Student: The target is a transcriptional regulator from Pseudomonadota, possibly just one domain of it: METSIEKACRLVGGQTELAEKVGVTPQAVQQWVARRSAPAERCLSIERATGGVVSRFDLRPDIYGHAELAK

The starting minibinder is: SSAEDVVRAYREGDEEAVERALRRLVREEGERLGASEEVMRRILSILRRVIREAREYGDAGSEEALAEAMLEIIRVWAEAYR

Backbone model:
């Protein structure tokens, strides 16, 4: 099953491309993919890199996942 | 700013200073945004975890991103439970 971070990589053209857009090393992105999770402080940059297709709420619902309660 | 205080303490590796600055940040921003005491306690717990995870990832140059994330987390949670 594709994780949100894997989807973000796919949408921008790969791990190296995401790393360039976020401003981190490819090794950092590789770590995120292996962990199946992005660090909370990078979620906004990843969201921006995907044009909002993969949001901070998608990446870290344990941190940002409040949308159902806000309704 | 309180978010800059957290980042400064984080950079210096002073765990007690991080905790003090984090409590101040949550109190100031949470009260400004109308968060209840319960919501502010939840936010503080989340931010402690975020700080711990940032150290584990070891992502150089993440301090500005961390400050932005902390403020966004506070706003998101305060608004959700308003």
């Amino acid at each position: 099953m594709e994780t949100s971070i894997e989807k973000a990589c796919r949408l921008v053209g790969g791990q190296t491309e995401l790393a360039e857009k976020v401003g981190v090393t490819p090794q950092a992105v590789q770590q995120w993919v292996a962990r199946r999770s992005a660090p909370a402080e990078r979620c906004l940059s990843i969201e921006r890199a995907t044009g909002g297709v993969v949001s901070r709420f998608d990446l870290r619902p344990d941190i940002y996942g409040h949308a159902e309660l806000a309704k | 700013s309180s978010a800059e205080d957290v980042v400064r303490a984080y950079r210096e590796g002073d765990e007690e200073a991080v905790e003090r600055a984090l409590r101040r940040l949550v109190r100031e921003e949470g009260e400004r945004l109308g968060a209840s005491e319960e919501v502010m306690r939840r936010i503080l717990s989340i931010l402690r975890r975020v700080i711990r995870e940032a150290r584990e990832y070891g992502d150089a140059g993440s301090e500005e991103a961390l400050a932005e994330a902390m403020l966004e987390i506070i706003r998101v949670w305060a608004e959700a439970y308003r």

Tutor: The structures are computed rather than measured, so every effect on binding is a prediction.

Student: The first trial mutates binder A65 and A69, both in helix 4 against target E41. Briefly, A65H with A69Y and predicted binding?

Tutor: The pair impairs it severely, and no reliable bound arrangement emerges. Two rings may crowd the space the alanines occupy, though neither can be blamed alone. The starting design remains the current lead.

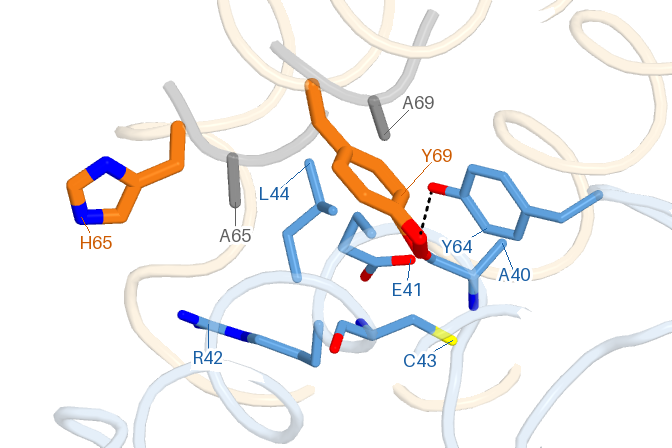
Binder A65H and A69Y near target E41, R42 and L44, with old side chains gray, new ones orange and target residues blue. Throughout, dashed lines are the polar contacts of just the one model drawn; the text follows the consensus of the predictions, so the two can differ.

Student: Binder D59, in a loop, forms a salt bridge with target R42, while binder E68 pairs with target R48 and rests on L44. How would binding shift with D59N and E68M?

Tutor: It would probably not shift, so neither is kept. N59 only grazes target T25, A28 and R42, and M68 finds no stable partner. Both salt bridges seem dispensable here.

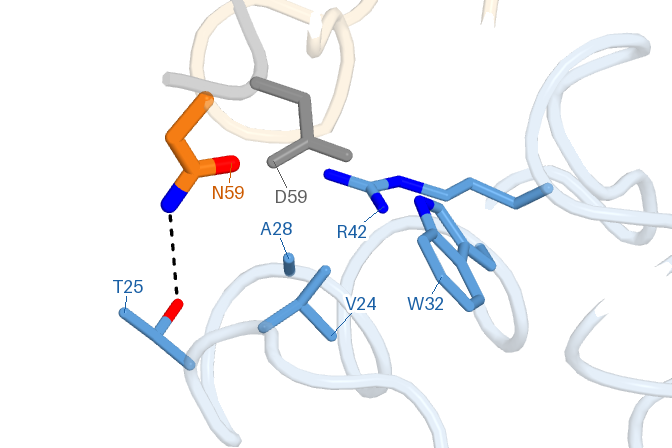
Binder D59N with target T25, A28 and R42.

Student: Binder R49, in helix 3, has a salt bridge and a backbone hydrogen bond to target D62, but lies near the positive target R60. I'm curious whether R49E holds the target more firmly than the current lead.

Tutor: No, about as firmly in the prediction, and it is set aside. E49 makes no lasting contact, while binder E53 gains a hydrogen bond to target A40's backbone and leaves the like-charged target D62. Gains and losses may cancel.

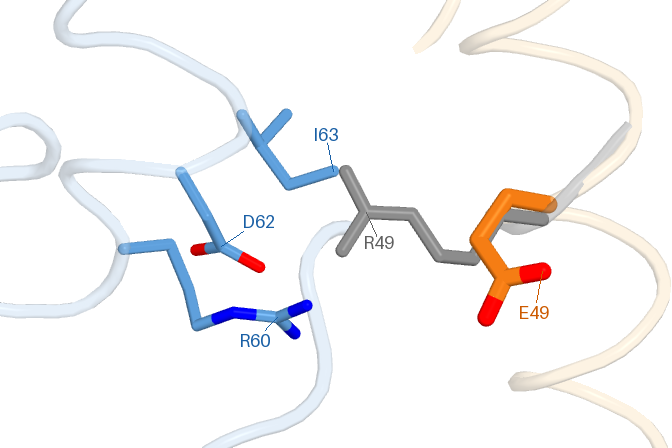
Binder R49E with target R60, D62 and I63.

Student: Tell me what A69K, replacing an alanine against target E41, does to predicted affinity.

Tutor: It lowers it sharply and is dropped. Lysine beside glutamate sounds attractive, but the binder no longer docks convincingly. Perhaps a long, positive side chain cannot fit there; no dependable contacts exist to confirm it.

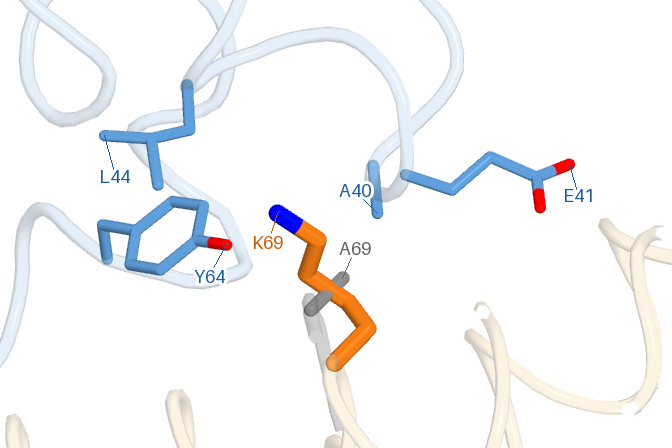
Binder A69K with target A40, E41, L44 and Y64.

Student: Binder S62, in helix 4, just brushes target E41 and R42. Does the S62V variant show enhanced affinity over the current lead?

Tutor: Yes, predicted affinity is enhanced, and this becomes the current lead. Valine touches the same residues just as lightly, and binder D59 loses its salt bridge to target R42, so the contacts don't explain the gain.

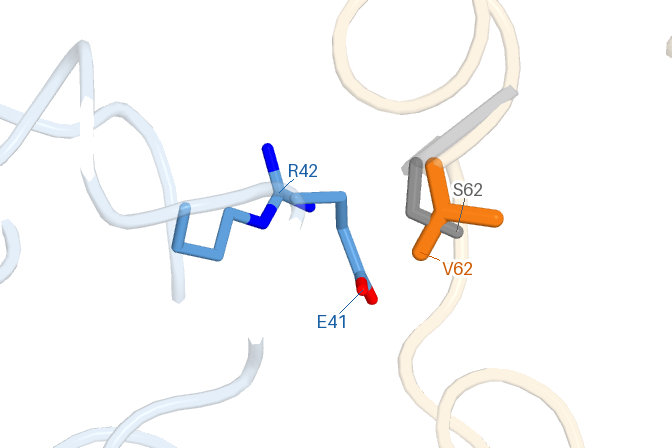
Binder S62V with target E41 and R42.

Student: Back to binder A69, against target E41. Briefly, A69E and predicted binding?

Tutor: No real effect, so the alanine stays. E69 nestles against target A40, E41, C43 and L44, hydrogen bonding to Y64 and the L44 backbone, while binder V50 loses target I63. Those bonds may just repay the cost of enclosing a charge. Since glutamate fits, size alone probably doesn't explain the lysine result.

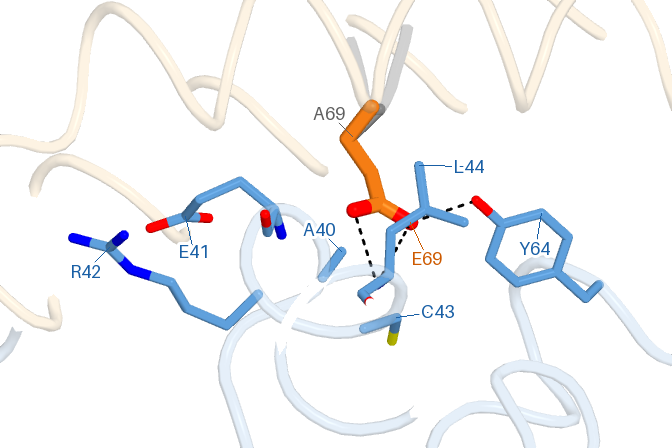
Binder A69E with target A40, E41, C43, L44 and Y64.

Student: Binder Y57, in helix 3, lies against target W32, R35 and P39 and hydrogen bonds to the S37 backbone. Binder A80 touches target H66. How would binding shift with Y57L and A80K?

Tutor: It would probably strengthen, and both enter the current lead. L57 only skims target R35, but K80 hydrogen bonds to target H66's backbone. Binder D59 regains target R42, and binder V62 settles against target E41. These gains may outweigh the lost ring, but neither mutation can be credited alone.

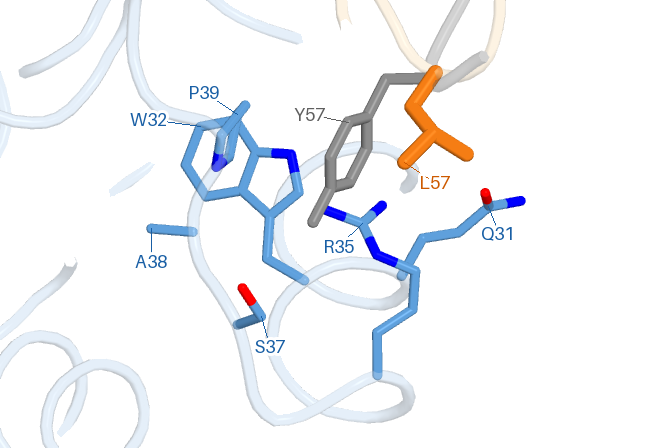
Binder Y57L with target W32, R35, S37 and P39.

Student: Binder E53, in helix 3, forms a salt bridge with target R60. Would E53W leave the target bound more firmly?

Tutor: No, far less firmly in the prediction, so E53 stays. The tryptophan hardly reaches target R35, and binder A65 loses target R42. A bulky neutral ring apparently cannot replace the charge pairing.

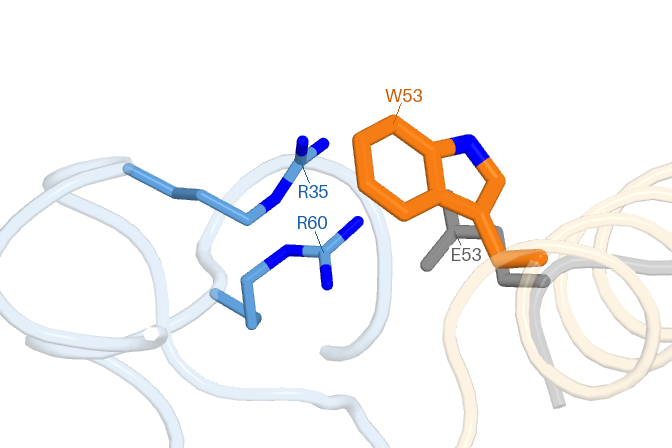
Binder E53W with target R35 and R60.

Student: Binder A65 now rests on target E41 and R42, and binder L66 grazes target E41. Tell me what A65S with L66F does to predicted affinity.

Tutor: The pair lowers it and is discarded. S65 hydrogen bonds to target R42 and F66 leans on target E41, but the alanine's packing is gone. That snug fit may be worth more, though either mutation could be responsible.

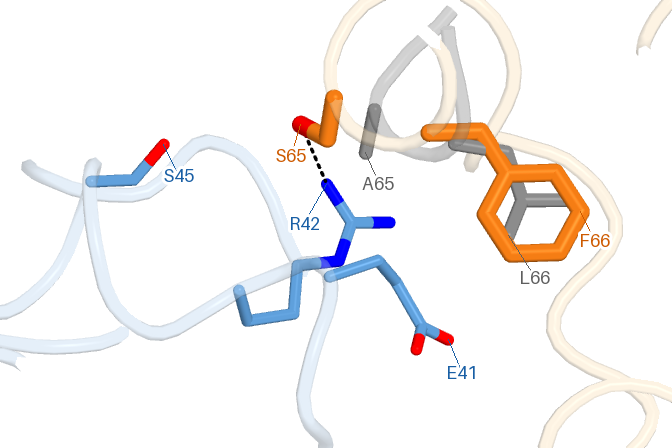
Binder A65S and L66F with target E41, R42 and S45.

Student: Binder A69 sits on target E41, and binder K80 hydrogen bonds to target H66's backbone. Does A69K with K80R show enhanced affinity over the current lead?

Tutor: No, predicted affinity is greatly diminished, with no trustworthy complex, and neither is kept. A69K did this alone earlier, so it is the likely cause, and we learn little about K80R.

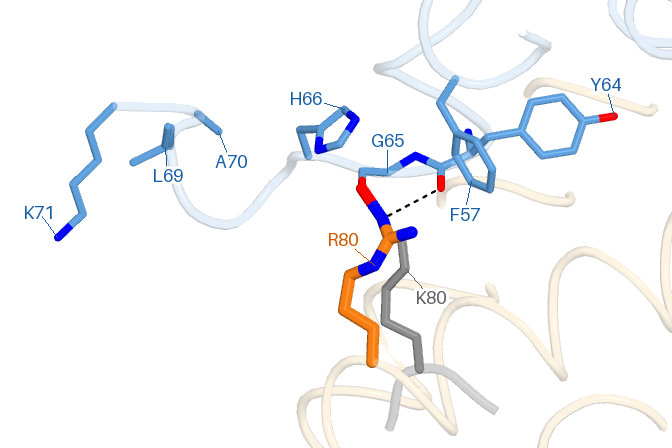
Binder K80R with target G65, H66 and L69.

Student: Binder L57 makes only slight contact with target R35. Briefly, L57I and predicted binding?

Tutor: Essentially no effect, so leucine stays. Isoleucine lies more fully against target R35, but the two similar hydrophobic side chains seem interchangeable here.

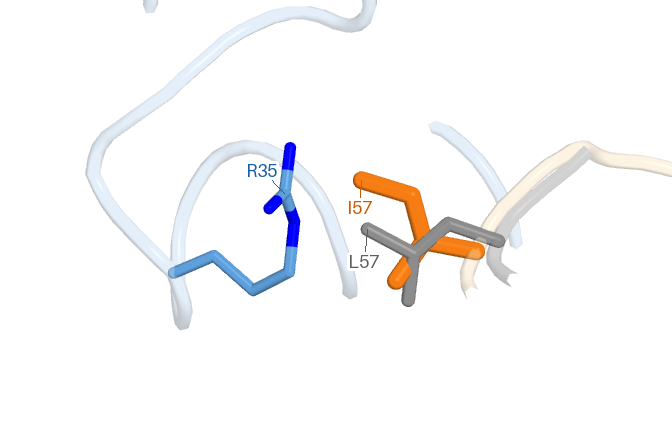
Binder L57I with target R35.

Student: Binder R49 lies against target D62 and pairs with its charge, still near target R60. How would binding shift with R49L?

Tutor: It would likely weaken, so R49 remains. Leucine trades target D62 for contact with target I63. Glutamate also gave up that salt bridge, without penalty on the starting design, so this charged patch may simply prefer a polar side chain.

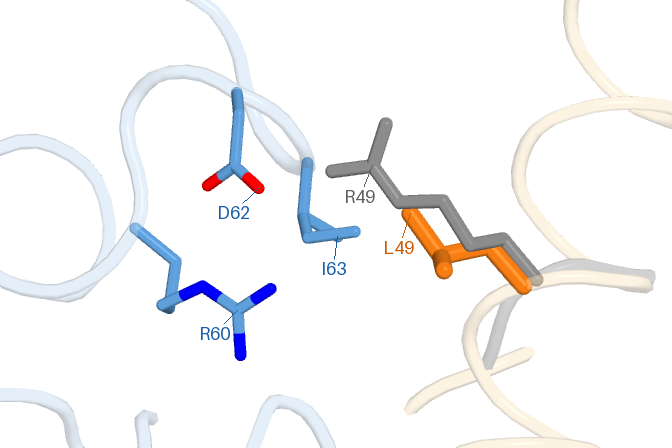
Binder R49L with target R60, D62 and I63.

Student: Binder G61, in the loop, lightly touches target R42. I'm curious whether G61Y grips the target more firmly.

Tutor: No, less firmly, as modelled, and glycine is retained. Tyrosine adds no real contact with target R42. The contacts don't explain the loss, but the loop may need glycine's backbone freedom.

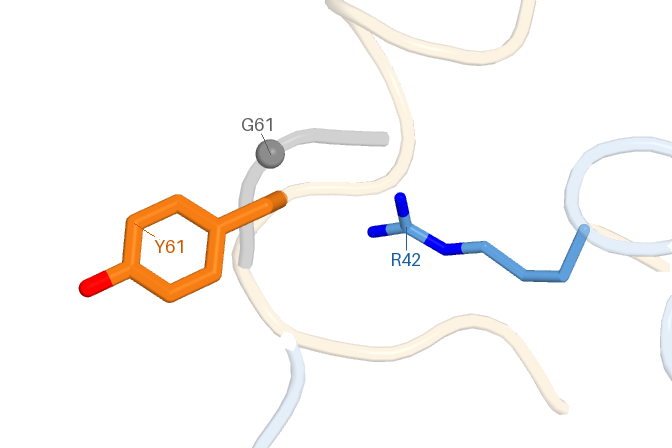
Binder G61Y with target R42.

Student: Binder A54, in helix 3, brushes target E41, and binder K80 bonds to target H66's backbone. Tell me what A54D with K80M does to predicted affinity.

Tutor: Together they lower it, and both are dropped. D54 has no steady partner, M80 swaps the hydrogen bond for packing on target L69, and binder D59 and A65 lose target R42. An acid near target E41 may be unwelcome, but the two effects can't be separated.

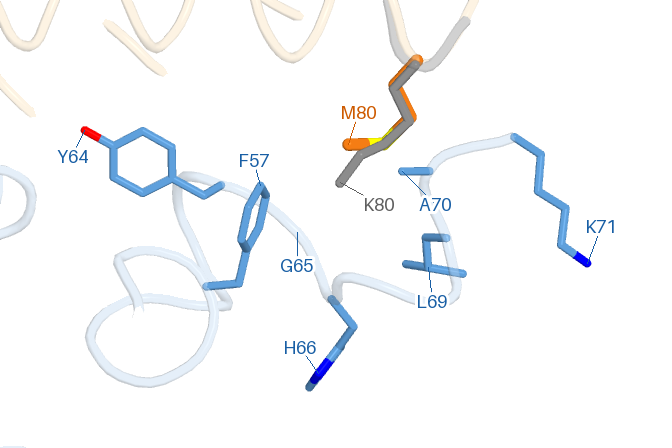
Binder K80M with target G65, H66 and L69.

Student: Binder V50, in helix 3, sits against target A40 and I63. Does the V50R variant show enhanced affinity over the current lead?

Tutor: No, predicted affinity is much diminished, with no credible docking, so valine stays. A long, charged side chain probably suits this small hydrophobic patch poorly.

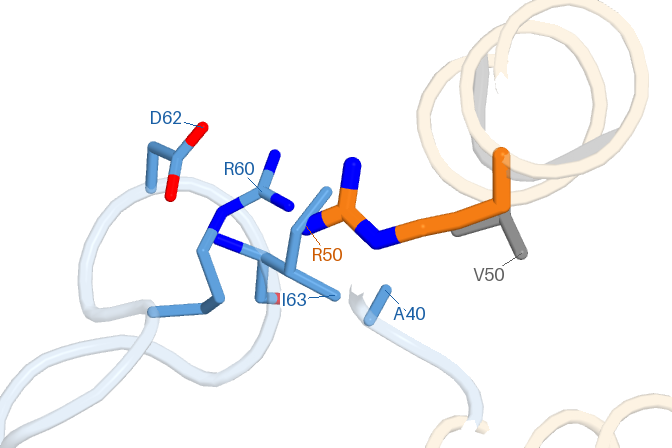
Binder V50R laid onto the earlier design's pose, with target A40, R60, D62 and I63.

Student: Binder A65 rests on target E41 and R42. Binder W77, in helix 4, covers target Y64 and G65 and hydrogen bonds to the I63 backbone. Briefly, A65E with W77H and predicted binding?

Tutor: The pair impairs it and is set aside. E65 gains a salt bridge to target R42 and a hydrogen bond to S45, while H77 keeps the backbone bond. Both lose their former packing, which may outweigh the new polar contacts.

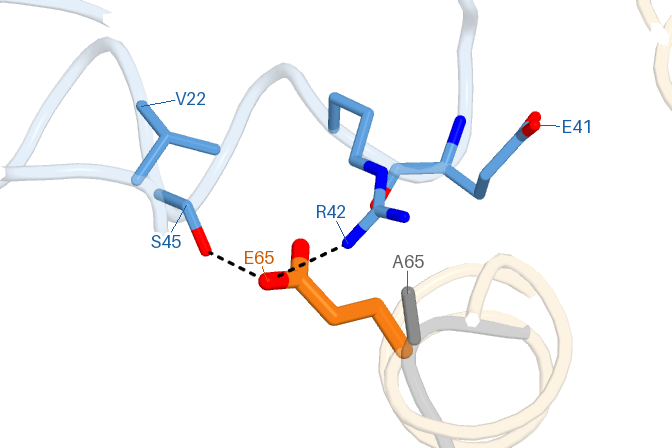
Binder A65E with target E41, R42 and S45.

Student: Binder D59 pairs with target R42 but lies near the like-charged target E41. How would binding shift with D59E?

Tutor: It would probably strengthen, and this becomes the current lead. E59 keeps the salt bridge, escapes target E41, and both leans on and hydrogen bonds to target W32. Binder L57 gains target P39, though binder K80 loses its hydrogen bond. The extra methylene likely provides the reach to serve W32 and R42 together.

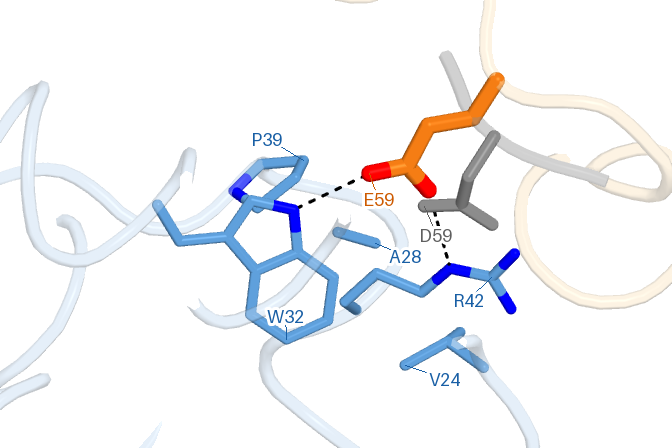
Binder D59E with target W32, P39 and R42.

Student: With binder E59 engaging target W32 and R42, would E59L leave the target bound more firmly?

Tutor: No, far less firmly in the prediction, so E59 stays. Leucine only skims target W32 and P39, and its side chain can form neither the hydrogen bond nor the salt bridge. Asparagine was tolerated earlier, alongside E68M, so polarity and reach may matter as well as charge.

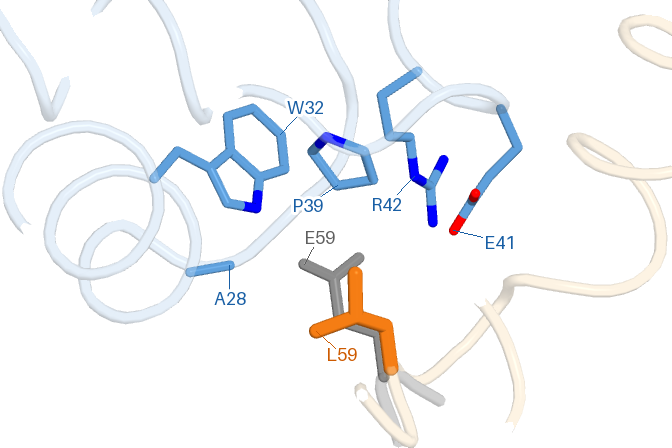
Binder E59L with target W32, P39 and R42.

Student: Which design is best overall?

Tutor: The one carrying Y57L, D59E, S62V and A80K. It is predicted to bind far better than the start, with a confidently modelled interface: SSAEDVVRAYREGDEEAVERALRRLVREEGERLGASEEVMRRILSILRRVIREARELGEAGVEEALAEAMLEIIRVWAEKYR

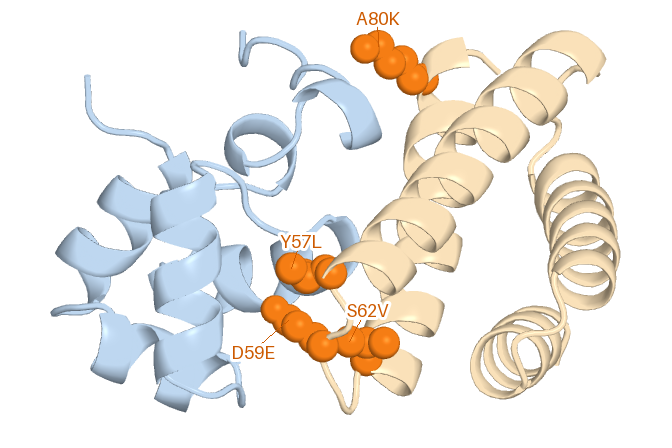
The whole final complex, with the target pale blue, the binder pale orange and side chains that differ from the start as orange spheres.

Student: What does this target want from a binder?

Tutor: The predictions favor hydrophobic packing from helices 3 and 4, flanked by well-placed acids. Binder V50 covers target A40 and I63, with binder I46 and I73 also on I63, and binder W77 lies over target Y64 and G65. Leucine or isoleucine suits binder position 57, beside target R35. Alanines serve at binder 65 and 69 against target E41, although 69 also accepts glutamate.

They favor glutamate at binder 53 for target R60 and at binder 59 for target W32 and R42, along with a polar residue at binder 49, glycine at 61 and valine at 62. Binder E72 pairs with target R56 but is untested, and binder E68's salt bridge looks optional.

On the binder, they argue against arginine at 50, lysine at 69, rings at 53 or 61, paired rings at 65 and 69, and leucine at 49 or 59. They also discourage giving up close packing merely to add a hydrogen bond or salt bridge.